Mutations in an antibody Fv modeled against a bacterial DUF433 domain-containing protein

The target, a bacterial DUF433 domain-containing protein: MDRIAVDSQIHFGKPCIAGTRITVHSVLQLLTEGLSFEEIIRDYYPDIQVEDIRACLRYAMALVTAEDIHLASA

The starting Fv, numbered sequentially along each chain: VH: QVQLKQSGPGLVQPSQSLSITCTVSGFPLRASEIHWVRQSPGKGLEWLGVIDSDGDTLYNTPFTSRLSINKDNSKSQVFFKMNSLQSNDTAIYYCARNLNGYEPSLGYWGQGTLVTVSA VL: DILLTQSPVILSVSPGERVSFSCRASQSISNKLHWYQQRTNGSPRLLIKYASTLVDGIPSRFSGSGSGTDFTLSINSVESEDIADYYCQQSYQDPLTFGAGTKLELK

Computed backbone of the complex, before any changes:
Amino acid sequence: MDRIAVDSQIHFGKPCIAGTRITVHSVLQLLTEGLSFEEIIRDYYPDIQVEDIRACLRYAMALVTAEDIHLASA
Amino acid sequence: QVQLKQSGPGLVQPSQSLSITCTVSGFPLRASEIHWVRQSPGKGLEWLGVIDSDGDTLYNTPFTSRLSINKDNSKSQVFFKMNSLQSNDTAIYYCARNLNGYEPSLGYWGQGTLVTVSA
Amino acid sequence: DILLTQSPVILSVSPGERVSFSCRASQSISNKLHWYQQRTNGSPRLLIKYASTLVDGIPSRFSGSGSGTDFTLSINSVESEDIADYYCQQSYQDPLTFGAGTKLELK
């Protein structure tokens, strides 16, 4: 989970960009609303980098892969 | 310019409810956290809770049964409600935003709302 | 909850003196300690984030140091506008907690 942290004592245990309280969900929601990486950084999160947004996407991809395995066993 | 503007002062009868609206400008509420802190002579600065960018809330344990924080991103408003007030709830209530909208240091504060609970 | 103990309760100094404010945490909080100034009738004002990082717009006479449990805010040459209460706040874990404050006054 490069650049993503999960800590049960911080932000309800939600996955966040490491060192921040920015949730993976918040970033993904902005992307689904049609914002570019540059717009997200410029207008919402000016202190993060493009690689942080990519890390959010990689985290979501990893969950999709893991969920497929677990759903097959249910 | 980042601003947090709170609704005005309140006199509240014992056992009644407190409502404060924090109206924000100069930043996107949907990508921010808003914290609530009160300040009283007896307990100083006391963190009450937070509403995050997703609309999820976390309340300080003594307040979980009587505190409700909600928001409307389209109106840039956060709504603070606390029930069952007693005289020891007399304080100045603040809304505050993290410095960068997400760092856990409170960089921007409302002007405060004095709340007095009559004896 | 993490207890933050500030000392002393009151600091009395002359203009131009160096002054230091102490904040001790009940457990290690890494560098997750922030400092605030509050003038009479004002809202808290963030001075220092993460123990030692000066916030933009704050005069350079303010500085912070420490890590773990012991933290210090310093003003290297006190000015009359620095008369205020000073608070530390930890963000290592929820709930966020504040110290009880140190009052700075002029002799």

All structures are computed, and every statement about binding is a prediction from the modeled interface rather than a measurement.

Round 1. VH R30A+P104R is disfavored by the calculation. In the parent, VH Arg30 in CDR-H1 forms a salt bridge with target Glu33 and rests against Tyr44, while VH Pro104 in CDR-H3 lies against target Arg21. The variant cannot be placed reliably. An arginine beside Arg21 could be repelled, but the two mutations are not separated. The starting design remains the parent.

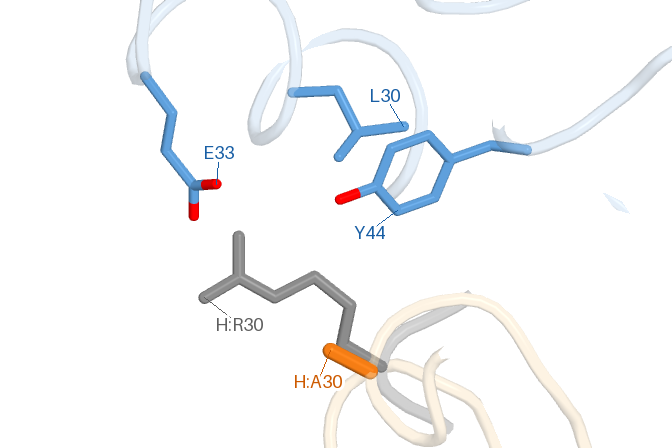
VH R30A, overlaid on the earlier pose near target Leu30, Glu33 and Tyr44, with the old side chain gray, the new one orange and target residues blue. Only one of the repeated predictions is pictured each time, with dashes for its possible hydrogen bonds; only those that persist from model to model count as bonds in the text.

Round 2. The calculation disfavors VH P28T. Pro28 in CDR-H1 sits against target Tyr44, and with threonine the binding mode becomes uncertain. A small, branched, polar side chain may be a poor substitute for a ring beside this tyrosine.

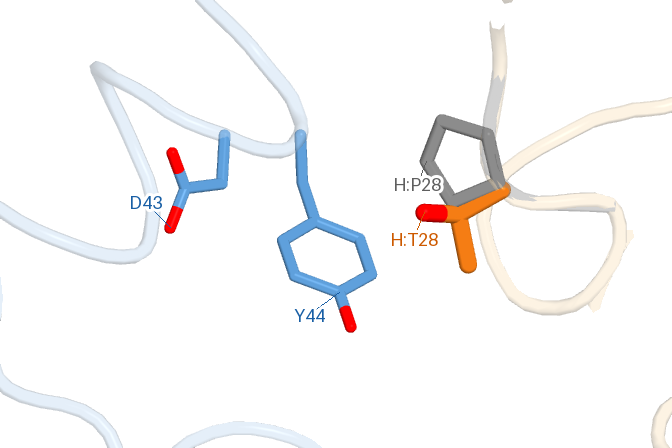
VH P28T, overlaid on the earlier pose near target Asp43 and Tyr44.

Round 3. VH R30K leaves the prediction essentially unchanged. Lysine, also long and positive, keeps the salt bridge to target Glu33 and the contact with Tyr44. Elsewhere, VH Tyr102 loses its hydrogen bond to the backbone of target Asp47. The parent is retained.

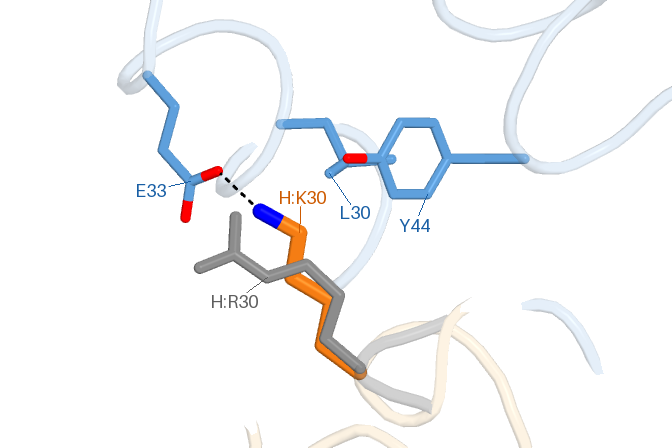
VH R30K with target Leu30, Glu33 and Tyr44.

Round 4. VH Y102K+P104Q, in CDR-H3, is favored by the calculation and becomes the parent. Tyr102 contacts target Thr20, Ile22, Tyr45 and Asp47. Lys102 keeps only Thr20 and Asp47, including a hydrogen bond to the Asp47 backbone, and VH Gln104 takes over the proline's place against target Arg21. The contacts do not explain the gain, although a positive charge may suit the neighborhood of Asp47.

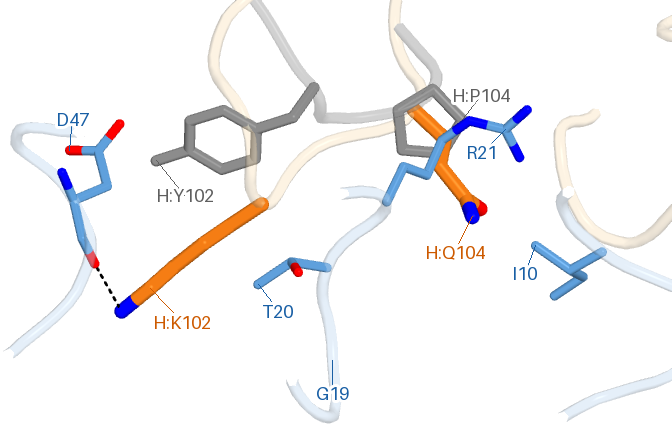
VH Y102K+P104Q near target Thr20, Arg21 and Asp47, with the old binder overlaid on the new pose.

Round 5. VH D56N is disfavored. Asp56 in CDR-H2 touches target Phe12 and forms a salt bridge with Lys14, whereas the asparagine variant has no dependable pose. Because the two side chains are similar in size, the lost negative charge is the likely cause.

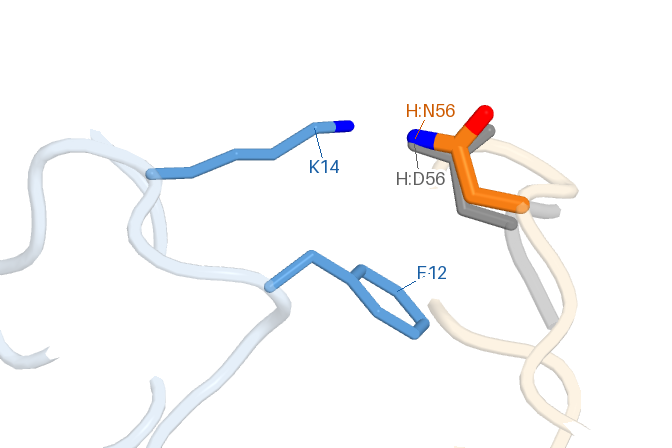
VH D56N with target Phe12 and Lys14.

Round 6. The calculation favors VL P95Y, which is carried forward. Neither residue at this CDR-L3 position touches the target consistently. However, neighboring VL Asp94 now meets target His11 and hydrogen-bonds to the Phe12 backbone. VH Gln104 gains a hydrogen bond to target Arg21, while VH Lys102 loses its bond to the Asp47 backbone. The benefit appears indirect, perhaps because replacing proline lets the loop settle closer to the target.

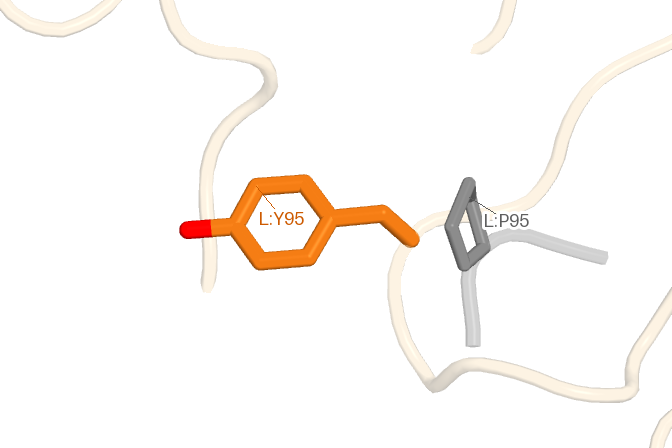
VL P95Y, with no target residue near enough to be drawn.

Round 7. VH K102Y+E103G is disfavored by the calculation. The restored tyrosine touches target Thr20 and Asp47, as lysine does, and adds a hydrogen bond to the Asp47 backbone. VH position 103 only grazes target Arg21 before and after. These contacts do not account for the decline, which may reflect the lost charges or a looser CDR-H3.

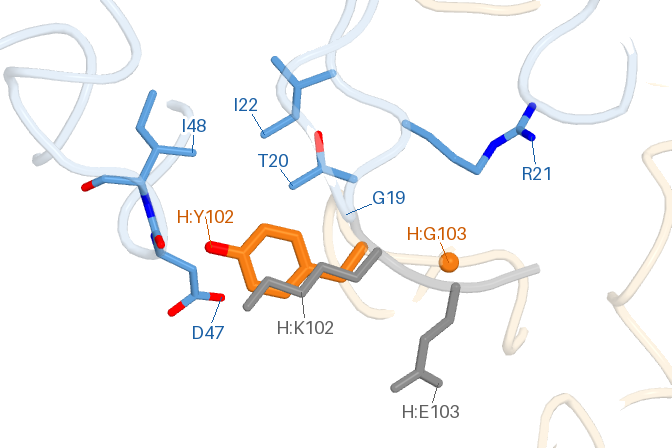
VH K102Y+E103G with target Thr20, Arg21, Ile22 and Asp47.

Round 8. The calculation strongly disfavors VH K102A+Q104P. Ala102 keeps target Thr20 and gains Ile22 and a backbone-to-backbone hydrogen bond with Arg21, but no longer reaches Asp47. VH Pro104 still lies against Arg21 but lacks the glutamine's hydrogen bond. Either loss could contribute, and the new contacts apparently do not compensate.

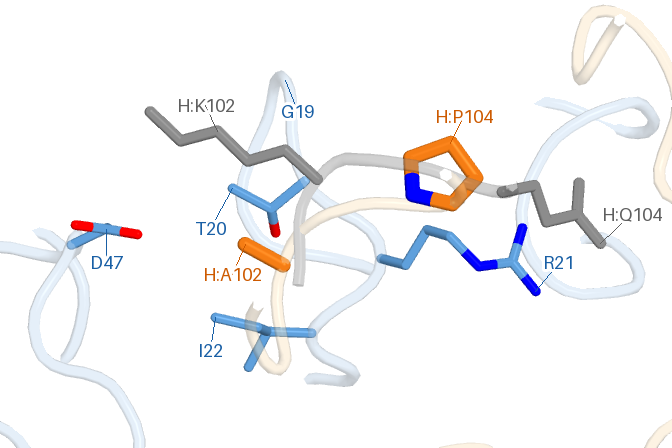
VH K102A+Q104P with target Thr20, Arg21, Ile22 and Asp47.

Round 9. VH E33S+D54Q is strongly disfavored. In the parent, VH Glu33 in CDR-H1 forms a salt bridge with target Arg21 and a hydrogen bond with His11. VH Asp54 in CDR-H2 pairs with target Lys14 and hydrogen-bonds to Thr23 and His25. The variant finds no reliable orientation, plausibly because it removes negative charges facing both basic residues.

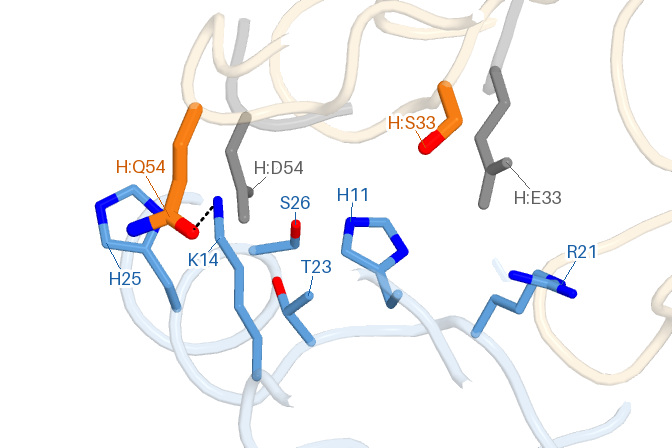
VH E33S+D54Q with target His11, Lys14, Arg21, Thr23 and His25.

Round 10. VH R30I plus VL D94Q is disfavored by the calculation. VH Ile30 keeps contact with target Leu30 and Tyr44 but cannot bridge to target Glu33. VL Gln94 gives up the aspartate's salt bridge to target Arg21 and its hold on His11, turning toward Ser8 and Gln9 while staying bonded to the Phe12 backbone. VL Gln93 also reaches Gln9, but VH Val50 and Asp52 lose Phe12. The shift suggests that Asp94 helps position the Fv, although neither mutation is isolated.

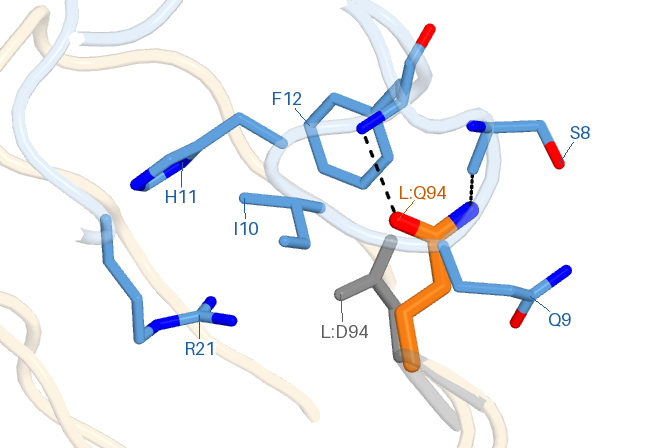
VL D94Q with target Ser8, Gln9, His11, Phe12 and Arg21.

Round 11. VH P28H+G101H is favored and gives a new parent. Like proline, His28 offers target Tyr44 a ring, and it adds a hydrogen bond to the Asp43 backbone. VH His101 in CDR-H3 preserves the glycine's backbone bond with target Arg21, while also meeting Ile22 and Tyr45 and hydrogen-bonding to the Tyr44 backbone. Both imidazoles combine a flat face with polar atoms, which probably outweighs the lost bond from VH Glu33 to target His11. Their individual shares are unknown.

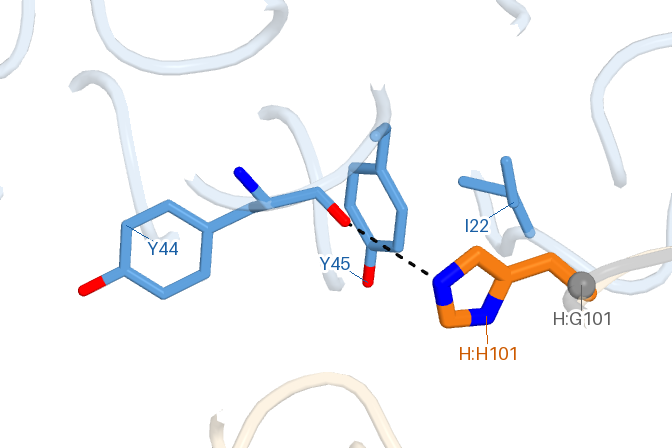
VH G101H with target Ile22, Tyr44 and Tyr45.

Round 12. VH E33D+D52T is strongly disfavored by the calculation. The shorter VH Asp33 still bridges to target Arg21 but no longer lies against it or His11. VH Thr52 in CDR-H2 stays beside target His11 and Phe12, without the aspartate's His11 hydrogen bond or Lys14 salt bridge. Elsewhere, VH Ala31 loses target Tyr44, VH Val50 loses Phe12, and VH Asp54 loses its bond to His25. Both reach and charge may matter here.

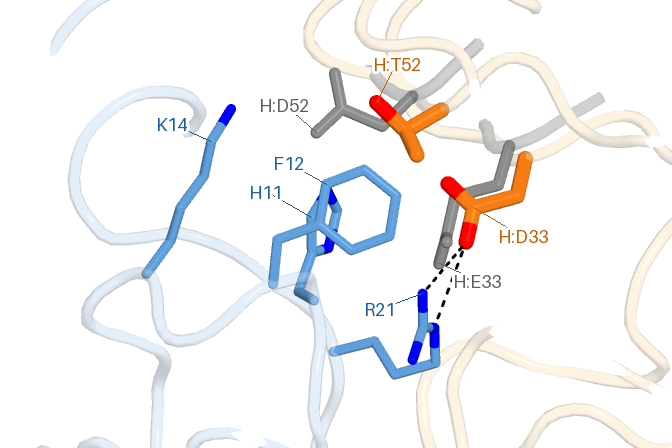
VH E33D+D52T with target His11, Phe12, Lys14 and Arg21.

Round 13. The calculation disfavors VH A31G+D56E. Glu56 preserves the salt bridge to target Lys14, but Gly31 in CDR-H1 only brushes target Tyr45, whereas alanine fits against both Tyr44 and Tyr45. VH His28 exchanges its hydrogen bond to target Asp43 for simple contact, and VH Arg30 gains contact with target Glu33. The missing methyl group is a plausible cause, though the longer acid may also cost something.

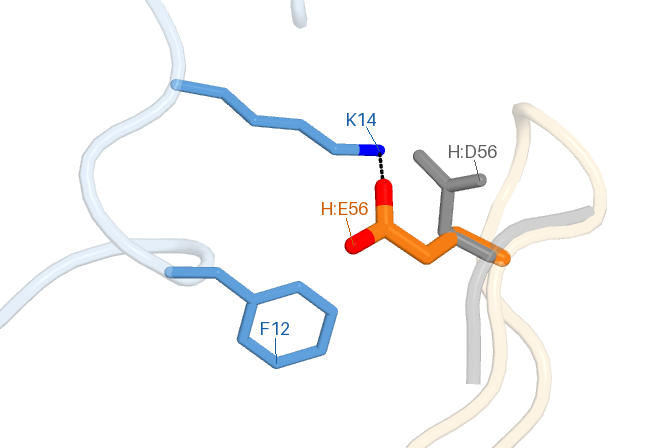
VH D56E with target Phe12 and Lys14.

Round 14. VH A31V is neither favored nor disfavored, so alanine stays. Valine touches the same target residues, Tyr44 and Tyr45, while VH His101 loses its bond to the Tyr44 backbone. The site seems to accept a slightly larger nonpolar group without rewarding it.

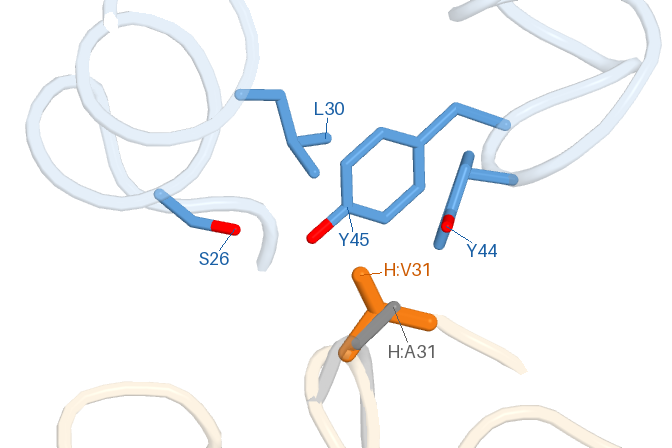
VH A31V with target Ser26, Leu30, Tyr44 and Tyr45.

Round 15. VH E103S plus VL D94V is strongly disfavored. VH position 103 remains at the fringe of target Arg21. VL Val94 loses the aspartate's bonds to target His11, Phe12 and Arg21, making only a backbone hydrogen bond to Gln9. VH Glu33 regains its bond to His11, but VH Val50 and Asp52 lose Phe12, and VH Ala31 loses Tyr44. A nonpolar side chain probably suits this polar site poorly, though E103S may share the cost.

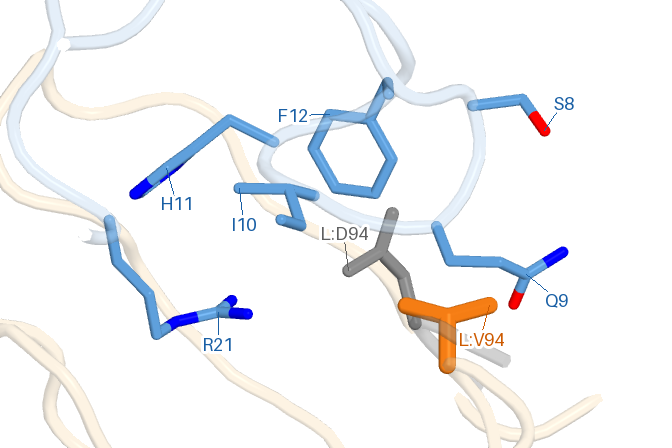
VL D94V with target Gln9, His11, Phe12 and Arg21.

Round 16. VH R30A+L58Y is favored by the calculation and becomes the parent. Ala30 gives up target Gln29, Leu30 and the Glu33 salt bridge, only skimming Tyr44 and Tyr45. VH Tyr58 in CDR-H2 replaces leucine against target Phe12, which VL Tyr95 now also touches. VH Asp54 gains contact with target Thr23, while VH Asp52 loses Phe12 and VH His101 loses its Tyr44 backbone bond. Aromatic packing around Phe12 may explain the gain, although neither mutation is tested alone. The Arg30 salt bridge is dispensable in this combination.

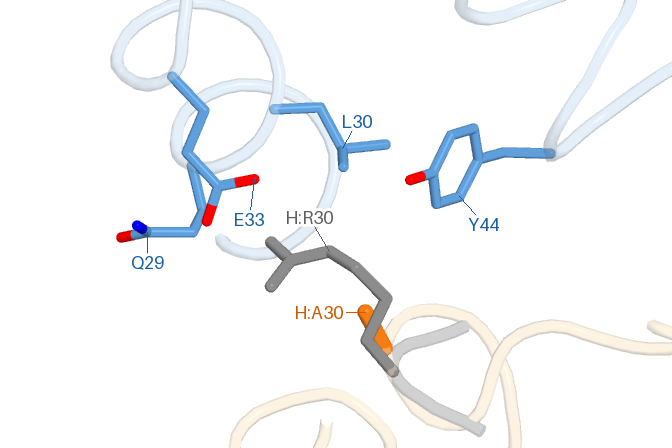
VH R30A with target Gln29, Leu30, Glu33 and Tyr44.

Round 17. The calculation disfavors VH E103G plus VL D94G. VL Gly94 has only a faint contact with target Phe12, losing the backbone hydrogen bonds and the Arg21 salt bridge. VH position 103 stays marginal, VH Lys102 leaves target Thr20, and VH Asp54 gains a bond to the Ser26 backbone. Losing Asp94 is the visible cost, but E103G also belongs to the disfavored pair of round 7 and may contribute.

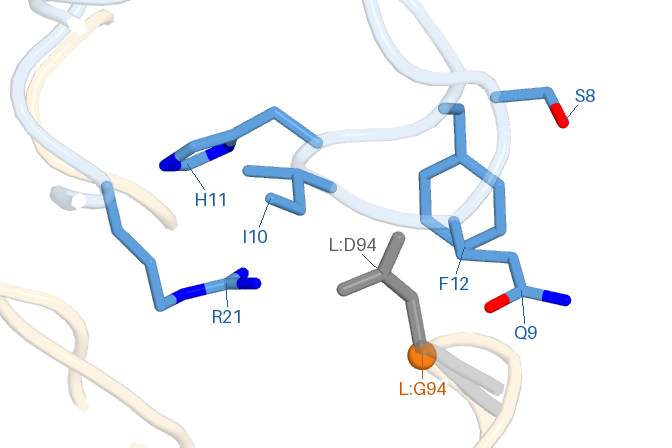
VL D94G with target Gln9, His11, Phe12 and Arg21.

The best design is the parent from round 16, carrying VH P28H+R30A+L58Y+G101H+Y102K+P104Q and VL P95Y. The calculation strongly favors it over the starting Fv and models its interface with confidence.

Its sequence: VH: QVQLKQSGPGLVQPSQSLSITCTVSGFHLAASEIHWVRQSPGKGLEWLGVIDSDGDTYYNTPFTSRLSINKDNSKSQVFFKMNSLQSNDTAIYYCARNLNHKEQSLGYWGQGTLVTVSA VL: DILLTQSPVILSVSPGERVSFSCRASQSISNKLHWYQQRTNGSPRLLIKYASTLVDGIPSRFSGSGSGTDFTLSINSVESEDIADYYCQQSYQDYLTFGAGTKLELK

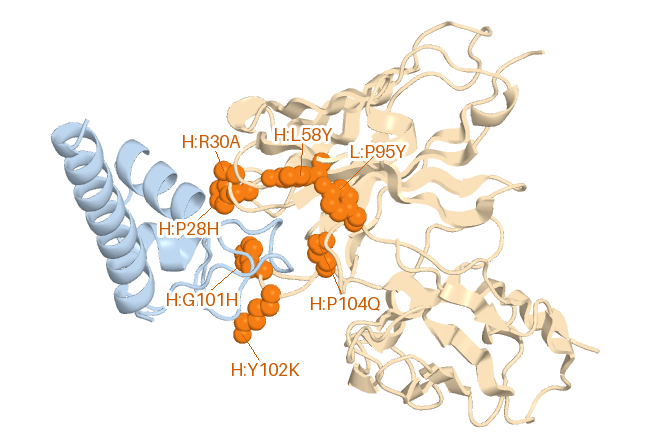
The final complex, with the target pale blue, the Fv pale orange and side chains that differ from the start as orange spheres.

The predictions favor a binder that meets the target's basic loop residues with acids. VH Asp52, Asp54 and Asp56 surround Lys14, while VH Glu33 and VL Asp94 pair with Arg21. These acids also supply hydrogen bonds, VL Asp94 to the backbone of target His11 and Phe12, and VH Asp54 to Thr23 and His25. Every variant that neutralizes one of these acids is disfavored, although only D56N is tested alone.

Around the target's aromatic residues, the predictions favor rings and small nonpolar groups. VH Tyr58, VH Val50 and VL Tyr95 gather around Phe12. VH His28, Ala31 and His101 cover the Tyr44 and Tyr45 patch, with valine an equal alternative at position 31. In CDR-H3, the favored combination places Lys102 against target Thr20 and a hydrogen-bonding Gln104 against Arg21, while VH position 30 need not be charged.

The predictions argue against threonine at VH 28 and proline at VL 95. On the evidence of paired mutations only, they also argue against shortening VH Glu33, reducing VH Ala31 to glycine, replacing VH Glu103 with glycine or serine, and placing arginine or restoring proline at VH 104.